The target is a carrier domain-containing protein from Pseudomonadota, and the sequence used here may be just one domain of it. The site spans short helices and their connecting loops, where aromatic and aliphatic side chains lie among acidic ones. The binder is an antibody Fv.

Target sequence: MDKIRAFIEEQFLVEFDDDDFPEDTNLFKEGVMDSFGYVQLCRFLEREFAITFTEAEMTGNVLVSLSQIRDTVAAKLKQNG

Starting binder: VH: EVQLLESGGGLVQPGGSLRLSCAASGFTFSYYALSWVRQAPGKGLELVSDIQGLGLLGATYYSDSVKDRFTISRDDSKNTLYLQMNSLRAEDTAVYYCTVILYYRLYYWGQGTLVTVSS VL: DIQLTQSPSSLSASVGDRVTITCRASQSRYKNRRNVVHWYQQKPGKAPKLLIYRDSNLQSGVPSRFSGSGSGTDFTLTISSLQPEDFATYYCQHSFGLYSTFGGGTKVEIK

This is the structural model for those sequences.
């Protein structure tokens, strides 16, 4: 089960779909996620995967899509074991 | 305690300019999107402009009625939201509210500041 | 773009009456997102305040005589037994990110 997808769909009331709402959809540009929602997503990722984001990482490397979020989490886990 | 204190409203002639400010306290200002909402006398609510927090690519929104005339900005070091209003028209006459956005709902509202555009 | 049509634009009611205000969205979905409606109460000379969020959830401190319901295109705000302090203007709001729309408002007046 993809916990990241489930969190986004529940928190932002969306359903990912290959035709209308693919996983590379920019969640900020499409008006799905606001700043507070992004902070909550980052805190969820930290808890769920035992990873950390610095403030610079949160603001400098904005995670705008489900695919980008998955890639970033995978890279963080590879780095920290 | 969350506080939002608008200022800068007043009387101005058509074609003039005003700058509204909203001083905020009681929360982590940078984490939240912010909005200006206006209400013409005896009329309903109208979104004017939004700005995201956390420097999210400077994401801003303007209603069609104010686009290219108004500029929203924020200074997170001063916990202050701004609205620069240029080329003002009589139809811009309204009370302007500062708001804090959580999950795209308007959670906290300031008291409003009145802008009157007339000759 | 989704537009909200709010009805009635005004109504007169007596204390104790049941009042129903409707808000209709122009489409049932926008892209792959369901309509979600929030309700605000505004008393004369005051800023609006959030009353109900995400269709049916009462904001903290809001009396239980207020309720919200609906899905798809049709949403309602109900006041089960109108009180003197409930005479106000009510607005629905739909937001898809950085753009949002308000209904035109419903003014509830004492009969």
């Amino acid at each position: 089960m993809d916990k990241i997808r489930a969190f986004i769909e529940e928190q932002f009331l969306v359903e990912f779909d290959d035709d209308d709402f693919p996983e590379d959809t920019n969640l900020f540009k499409e008006g799905v996620m606001d700043s507070f929602g992004y902070v909550q997503l980052c805190r969820f990722l930290e808890r769920e995967f035992a990873i950390t984001f610095t403030e610079a990482e949160m603001t400098g490397n904005v995670l705008v899509s489900l695919s980008q979020i998955r890639d970033t989490v995978a890279a963080k886990l590879k780095q920290n074991g | 305690e969350v506080q939002l204190l608008e200022s800068g409203g007043g009387l101005v002639q058509p074609g003039g300019s005003l700058r509204l400010s909203c001083a905020a306290s009681g929360f982590t200002f940078s984490y939240y999107a912010l909005s200006w909402v206006r209400q013409a006398p005896g009329k309903g609510l109208e979104l004017v402009s939004d700005i995201q927090g956390l420097g999210l690519l400077g994401a801003t929104y303007y209603s069609d009625s104010v686009k290219d005339r108004f500029t929203i900005s924020r200074d997170d070091s001063k916990n202050t939201l701004y609205l620069q209003m240029n080329s003002l028209r009589a139809e811009d006459t309204a009370v302007y509210y500062c708001t804090v956005i959580l999950y795209y709902r308007l959670y906290y509202w300031g008291q409003g500041t009145l802008v009157t555009v007339s000759s | 773009d989704i537009q909200l049509t709010q009805s009635p634009s005004s109504l007169s009611a007596s204390v104790g009456d049941r009042v129903t205000i409707t808000c209709r969205a122009s489409q049932s979905r926008y892209k792959n997102r369901r309509n979600v409606v929030h309700w605000y109460q505004q008393k004369p000379g005051k800023a609006p305040k959030l009353l109900i969020y995400r269709d049916s959830n009462l904001q903290s401190g809001v009396p239980s005589r207020f309720s919200g319901s609906g899905s798809g295109t049709d949403f309602t705000l109900t006041i089960s037994s109108l009180q003197p302090e409930d005479f106000a203007t009510y607005y629905c709001q739909h937001s898809f990110g950085l753009y949002s729309t308000f209904g035109g408002g419903t003014k509830v007046e004492i009969k």

All structures, and all gains, losses and neutral effects, are computational estimates rather than measurements. Numbering is sequential along each chain. Binder residues are marked heavy or light, and unmarked residues belong to the target. Each step is compared with the baseline, the best design up to that point.

## Step 1

Heavy Tyr32 in CDR-H1 packs against Phe36, and the backbone of heavy Gly53 in CDR-H2 hydrogen-bonds to Ser35. What is modeled here is heavy Tyr32 to His with heavy Gly53 to Leu, and it appears to impair binding severely. No reliable complex emerges. Leucine may crowd a turn that approaches the target closely, or histidine may cover Phe36 poorly.

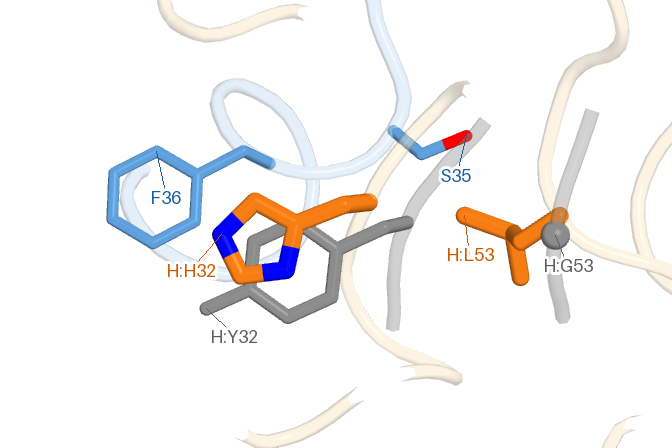
Heavy Gly53 to Leu and heavy Tyr32 to His near Ser35 and Phe36, with old side chains gray, new ones orange and target residues blue. The close-ups each come from a single predicted structure, whose polar contacts are dashed; the discussion ignores those that don't recur across predictions.

## Step 2

Heavy Gln52 touches Asp34 and hydrogen-bonds to Ser35. Heavy Tyr103 in CDR-H3 lies against Phe12, Phe36 and Gly37, and its backbone bonds to Asp34. Heavy Gln52 to Tyr with heavy Tyr103 to Leu is a large predicted loss for binding. The variant cannot be placed with confidence. Plausibly, a bulky ring fits badly at Ser35, or leucine cannot replace a broad aromatic face.

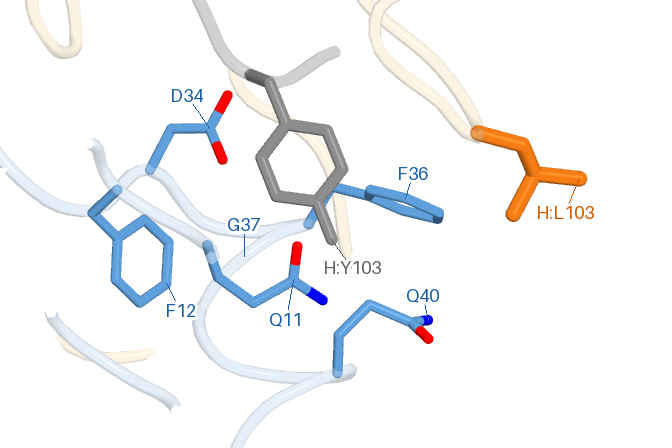
Heavy Tyr103 to Leu near Phe12, Asp34 and Phe36, with the variant overlaid on the baseline pose.

## Step 3

The same residues, which meet the Asp34 to Gly37 stretch, change more conservatively: heavy Gln52 to Asn and heavy Tyr103 to Phe. This variant is predicted to lose much of its affinity. The asparagine still bonds to Ser35, but the phenylalanine gives up Phe12 and the Asp34 backbone bond while reaching Gln40. Neighboring heavy Tyr104 loses its hold on Met33, suggesting that small changes here unsettle CDR-H3.

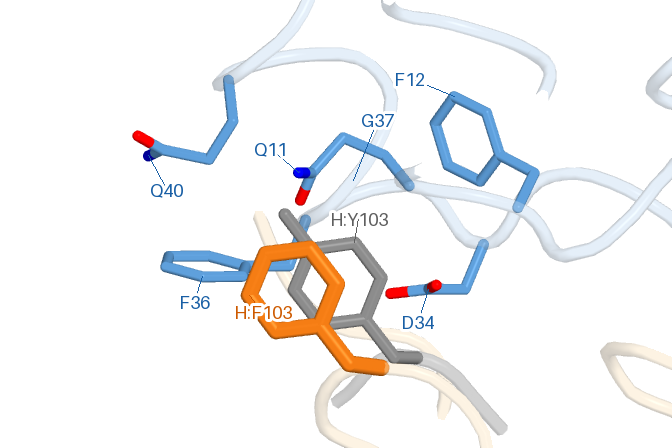
Heavy Tyr103 to Phe beside Phe12, Phe36, Gly37 and Gln40.

## Step 4

Heavy Gln52, the partner of Ser35, changes to His. Light Asn32 in CDR-L1, which touches Asp20 and bonds to the Glu15 backbone, changes to Tyr. After these mutations, the binder is predicted to bind more loosely. The histidine keeps only the Asp34 contact, while the tyrosine reaches Val14, Phe21 and Val32 and bonds to Glu30. These additions apparently do not repay the lost bonds to Ser35 and Glu15.

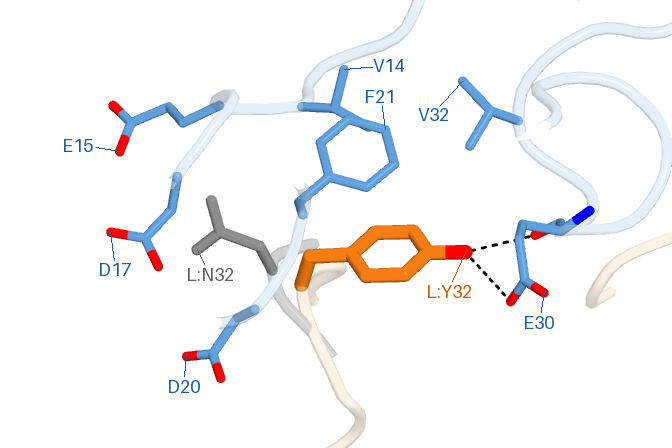
Light Asn32 to Tyr among Val14, Glu15, Phe21, Glu30 and Val32.

## Step 5

Heavy Tyr31 rests on Val39 and forms a backbone bond with Phe36, which heavy Tyr32 also touches. The binder is changed by heavy Tyr31 to Leu and heavy Tyr32 to Phe. What follows for binding is a predicted impairment. The Phe36 contacts survive, but the Val39 packing disappears, as does the backbone bond from heavy Tyr104 to Asp34. Either loss could contribute.

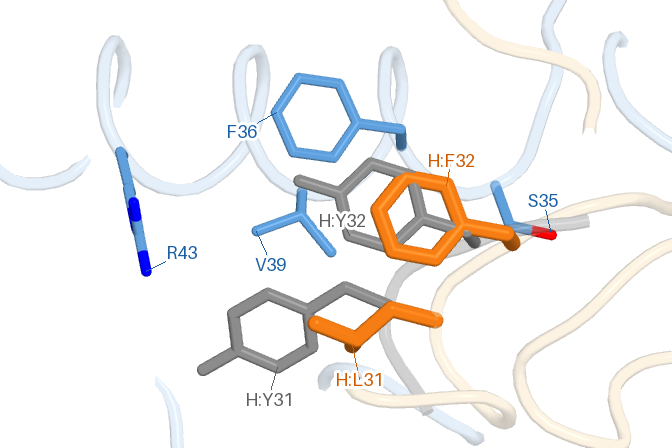
Heavy Tyr31 to Leu and heavy Tyr32 to Phe near Phe36 and Val39.

## Step 6

Heavy Tyr31, on Val39, changes to Ser, and light Asn32, at Glu15 and Asp20, changes to Leu. The variant is expected to be a looser binder than the baseline. Serine keeps the backbone bond to Phe36 but seems too short to reach Val39. Leucine stays against Asp20, but its side chain cannot hydrogen-bond, and the link to Glu15 is lost.

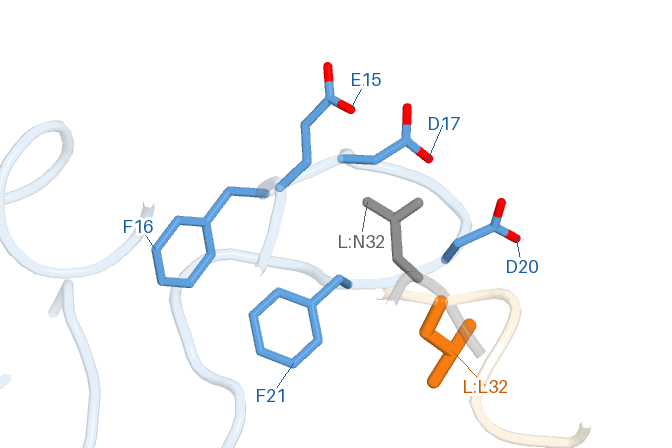
Light Asn32 to Leu beside Glu15, Asp20 and Phe21.

## Step 7

Light Arg33 packs against Val14 and Val32 and bonds to the backbone of Glu30 and Gly31, while light Asn32 bonds to Glu15. Modeling light Asn32 to His with light Arg33 to Asp appears to leave binding unaffected, and the baseline stands. The histidine has no stable partner, and the aspartate only grazes Val14. New backbone bonds from heavy Tyr31 and heavy Ala33 to Ser35 may compensate, or these CDR-L1 contacts may be dispensable.

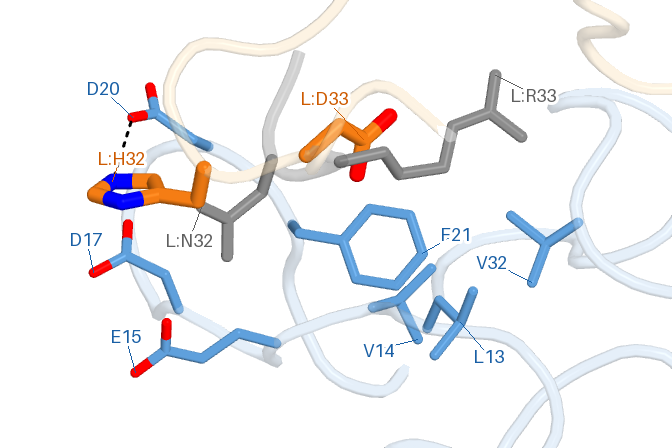
Light Asn32 to His and light Arg33 to Asp near Val14, Glu15, Asp20 and Val32.

## Step 8

Heavy Tyr103 covers Phe12, Phe36 and Gly37, whereas light Arg34 only brushes Leu13. Heavy Tyr103 to Phe with light Arg34 to Lys is a computed loss for binding. The lysine makes no lasting contact. The phenylalanine keeps the Asp34 backbone bond this time, but again trades Phe12 for Gln40. The recurrence suggests that the tyrosine hydroxyl helps position the ring, although the mutation is never tested alone.

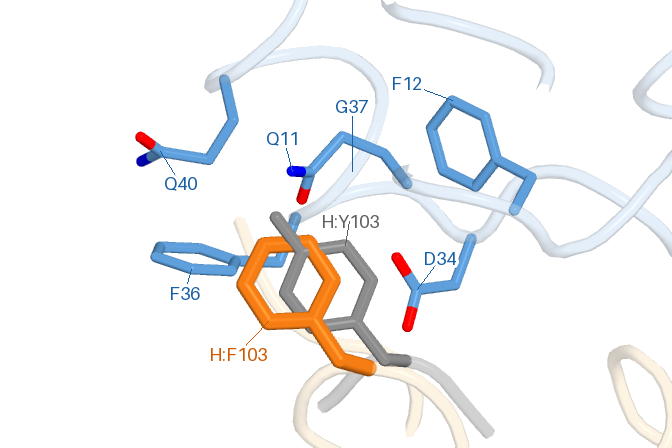
Heavy Tyr103 to Phe near Gln11, Phe12, Asp34 and Gln40.

## Step 9

Heavy Tyr31, which meets Phe36 and Val39, changes to Asp, and light Tyr30, which has no regular partner, changes to Arg. This variant gains predicted affinity and becomes the baseline, carrying both mutations forward.

The aspartate retains the Phe36 bond and, unlike leucine or serine, the Val39 packing, and it adds a salt bridge to Arg43. The arginine pairs with Asp20. The pose also shifts, bringing heavy Gln52 and heavy Ala59 onto Phe28. Charge complementarity is a likely contributor, but neither mutation can be credited separately.

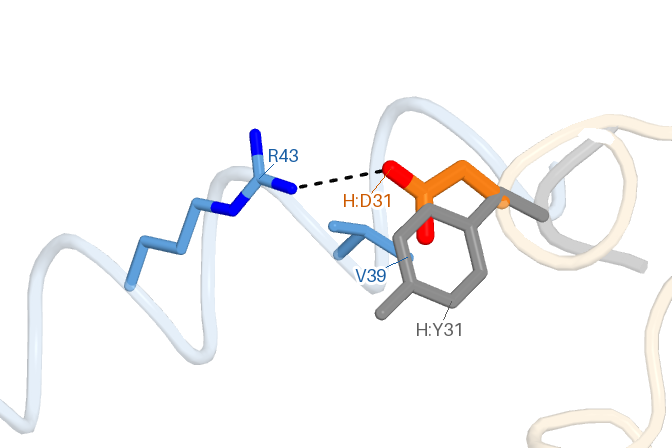
Heavy Tyr31 to Asp beside Val39 and Arg43.

## Step 10

In CDR-H2, heavy Gly55 skims Tyr38, Met58 and Thr59, and heavy Leu56 lies against Phe28, Asp34 and Tyr38. After heavy Gly55 to Tyr and heavy Leu56 to Phe, the binder is expected to bind about as before, so neither is kept. The tyrosine spreads over Tyr38, Val39, Glu55 and Met58, and the phenylalanine adds Ser35 and Val64, while heavy Leu54 leaves Thr59. This surface seems to accommodate larger rings without rewarding them.

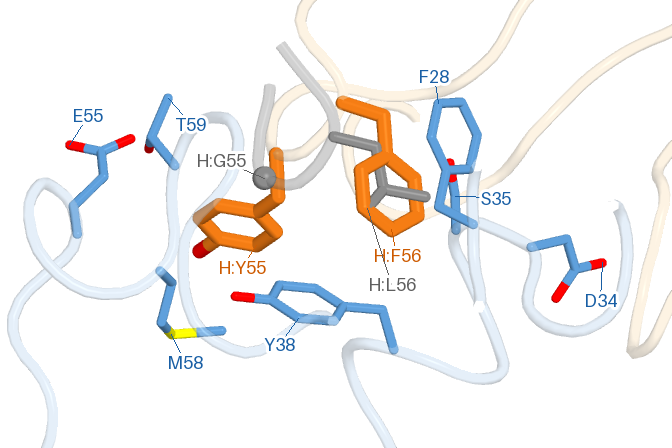
Heavy Gly55 to Tyr and heavy Leu56 to Phe near Phe28, Tyr38, Glu55 and Met58.

## Step 11

Heavy Gln52 now touches Phe28 while bonding to Ser35. Light Asn32 bonds to Glu15 and Asp20 and contacts Val14 and Phe21. The binder is changed by heavy Gln52 to His and light Asn32 to Val. A severe impairment is predicted to follow. The histidine bonds to the Ser35 side chain but loses its backbone and Phe28, and the valine keeps only Phe21. Weakening polar contacts on both chains at once may explain the size of the drop.

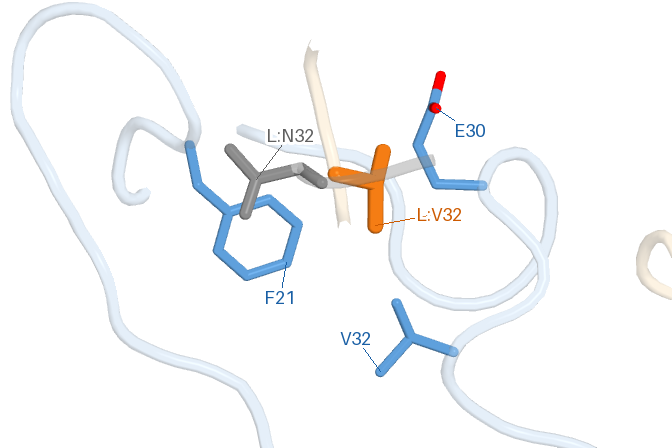
Light Asn32 to Val near Phe21, Glu30 and Val32, with the baseline binder overlaid on the new pose.

## Step 12

Heavy Tyr103, which now also bonds to Gln11, changes to Pro. Heavy Tyr104, which runs along Gly31 to Asp34 and bonds to Met33 and Asp34, changes to Asp. The variant is predicted to be far looser than the baseline, and no dependable binding arrangement is found. Both rings are gone, proline lacks a backbone hydrogen-bond donor, and the new carboxylate would sit near Asp34. Any of these could disrupt the center of the interface.

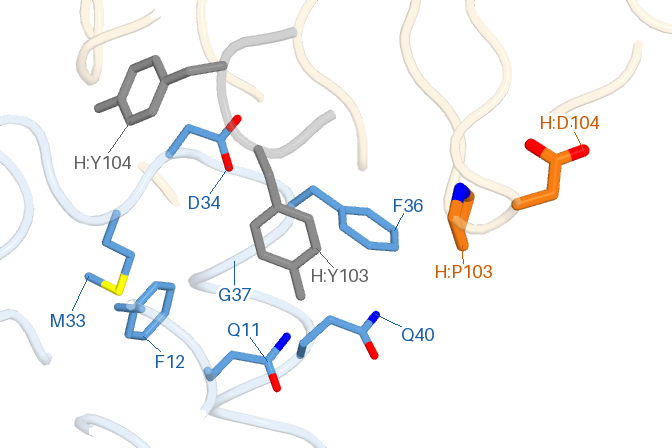
Heavy Tyr103 to Pro and heavy Tyr104 to Asp near Phe12, Met33, Asp34 and Phe36, with the variant overlaid on the baseline pose.

## Step 13

Heavy Leu56 contacts Phe28, Asp34 and Tyr38, and heavy Leu102 contacts Phe36. The model here combines heavy Leu56 to Met with heavy Leu102 to Phe, and binding appears strongly impaired. The methionine exchanges Asp34 for Thr59, the phenylalanine stays on Phe36, and some CDR-L1 contacts lapse. These modest differences do not explain so large a loss.

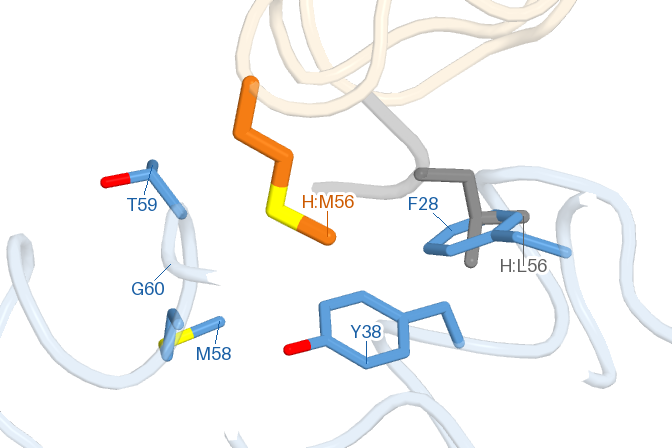
Heavy Leu56 to Met near Phe28, Tyr38 and Thr59, with the baseline binder overlaid on the new pose.

## Step 14

Heavy Leu54 rests on Thr59, while light Leu98 in CDR-L3 has no persistent target contact. Heavy Leu54 to Lys with light Leu98 to Arg is a predicted gain for binding, and both enter the baseline. The lysine forms a salt bridge with Glu55, and the arginine lies against Gly31 with a backbone bond to it. Light Arg29 also pairs with Glu15, although heavy Asp31 loses its bond to Phe36. Added positive charge probably suits this acidic target.

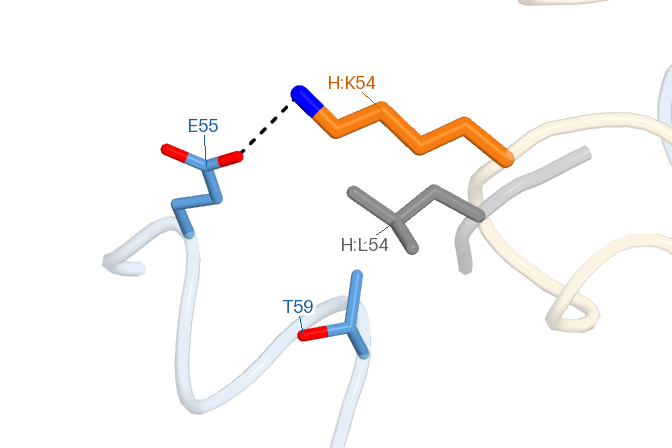
Heavy Leu54 to Lys beside Glu55 and Thr59.

## Step 15

Heavy Leu102, on Phe36, changes to Val. Light Arg33, which now forms a salt bridge with Glu30 and touches Val32, changes to Ile. This variant is expected to gain affinity, and both mutations are retained.

The valine still meets Phe36, and the isoleucine settles against Phe21 and Val32. Light Arg30 adds contacts with Phe21 and the Asp20 backbone, while the salt bridges from heavy Asp31 to Arg43 and light Arg29 to Glu15 disappear. Better nonpolar fit may outweigh these losses, though the two mutations' contributions are not separated.

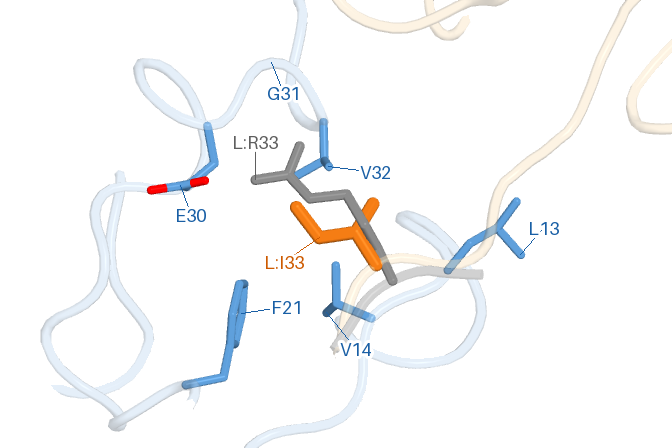
Light Arg33 to Ile among Val14, Phe21, Glu30 and Val32.

## The final design and what the target favors

The best design is the step 15 variant, predicted to bind far better than the start, with a confidently modeled interface. It carries heavy Tyr31 to Asp, Leu54 to Lys and Leu102 to Val, and light Tyr30 to Arg, Arg33 to Ile and Leu98 to Arg.

Final binder: VH: EVQLLESGGGLVQPGGSLRLSCAASGFTFSDYALSWVRQAPGKGLELVSDIQGKGLLGATYYSDSVKDRFTISRDDSKNTLYLQMNSLRAEDTAVYYCTVIVYYRLYYWGQGTLVTVSS VL: DIQLTQSPSSLSASVGDRVTITCRASQSRRKNIRNVVHWYQQKPGKAPKLLIYRDSNLQSGVPSRFSGSGSGTDFTLTISSLQPEDFATYYCQHSFGRYSTFGGGTKVEIK

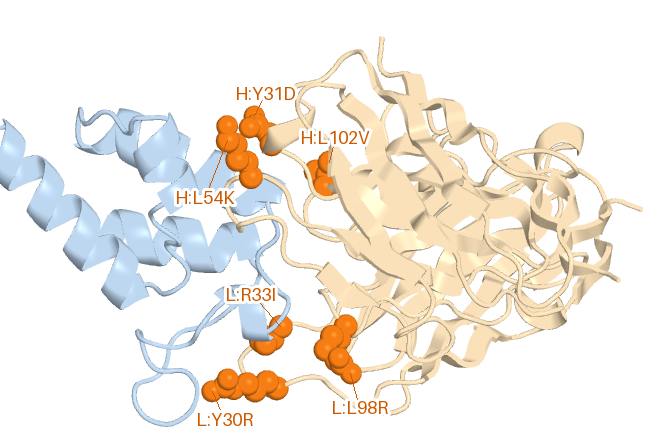
The final complex, with the target pale blue, the binder pale orange and side chains that differ from the start as orange spheres.

The predictions favor a conserved core around Gly31 to Gly37. Tyrosines at heavy 103 and 104 supply ring packing and backbone bonds, heavy Gln52 and heavy Gly53 hold Ser35, and heavy Tyr32 and a small aliphatic residue at heavy 102 cover Phe36. Heavy Leu56 lies against Phe28 and Tyr38.

At the rim, they favor matching the local chemistry: lysine at heavy 54 for Glu55, arginine at light 30 near Asp20 and Glu30, aspartate at heavy 31 against Val39, and isoleucine at light 33 for Phe21 and Val32. Light Asn32 suits the Glu15 backbone, though it is not indispensable. Light Arg98 accompanies a gain but has no stable contact in the final model.

Because every mutation is tested in a pair, these assignments remain inferences. The predictions argue against replacing heavy Gln52 or heavy Tyr103, even conservatively, against bulk at heavy 53 or an acid at heavy 104, and against enlarging side chains merely to add contacts.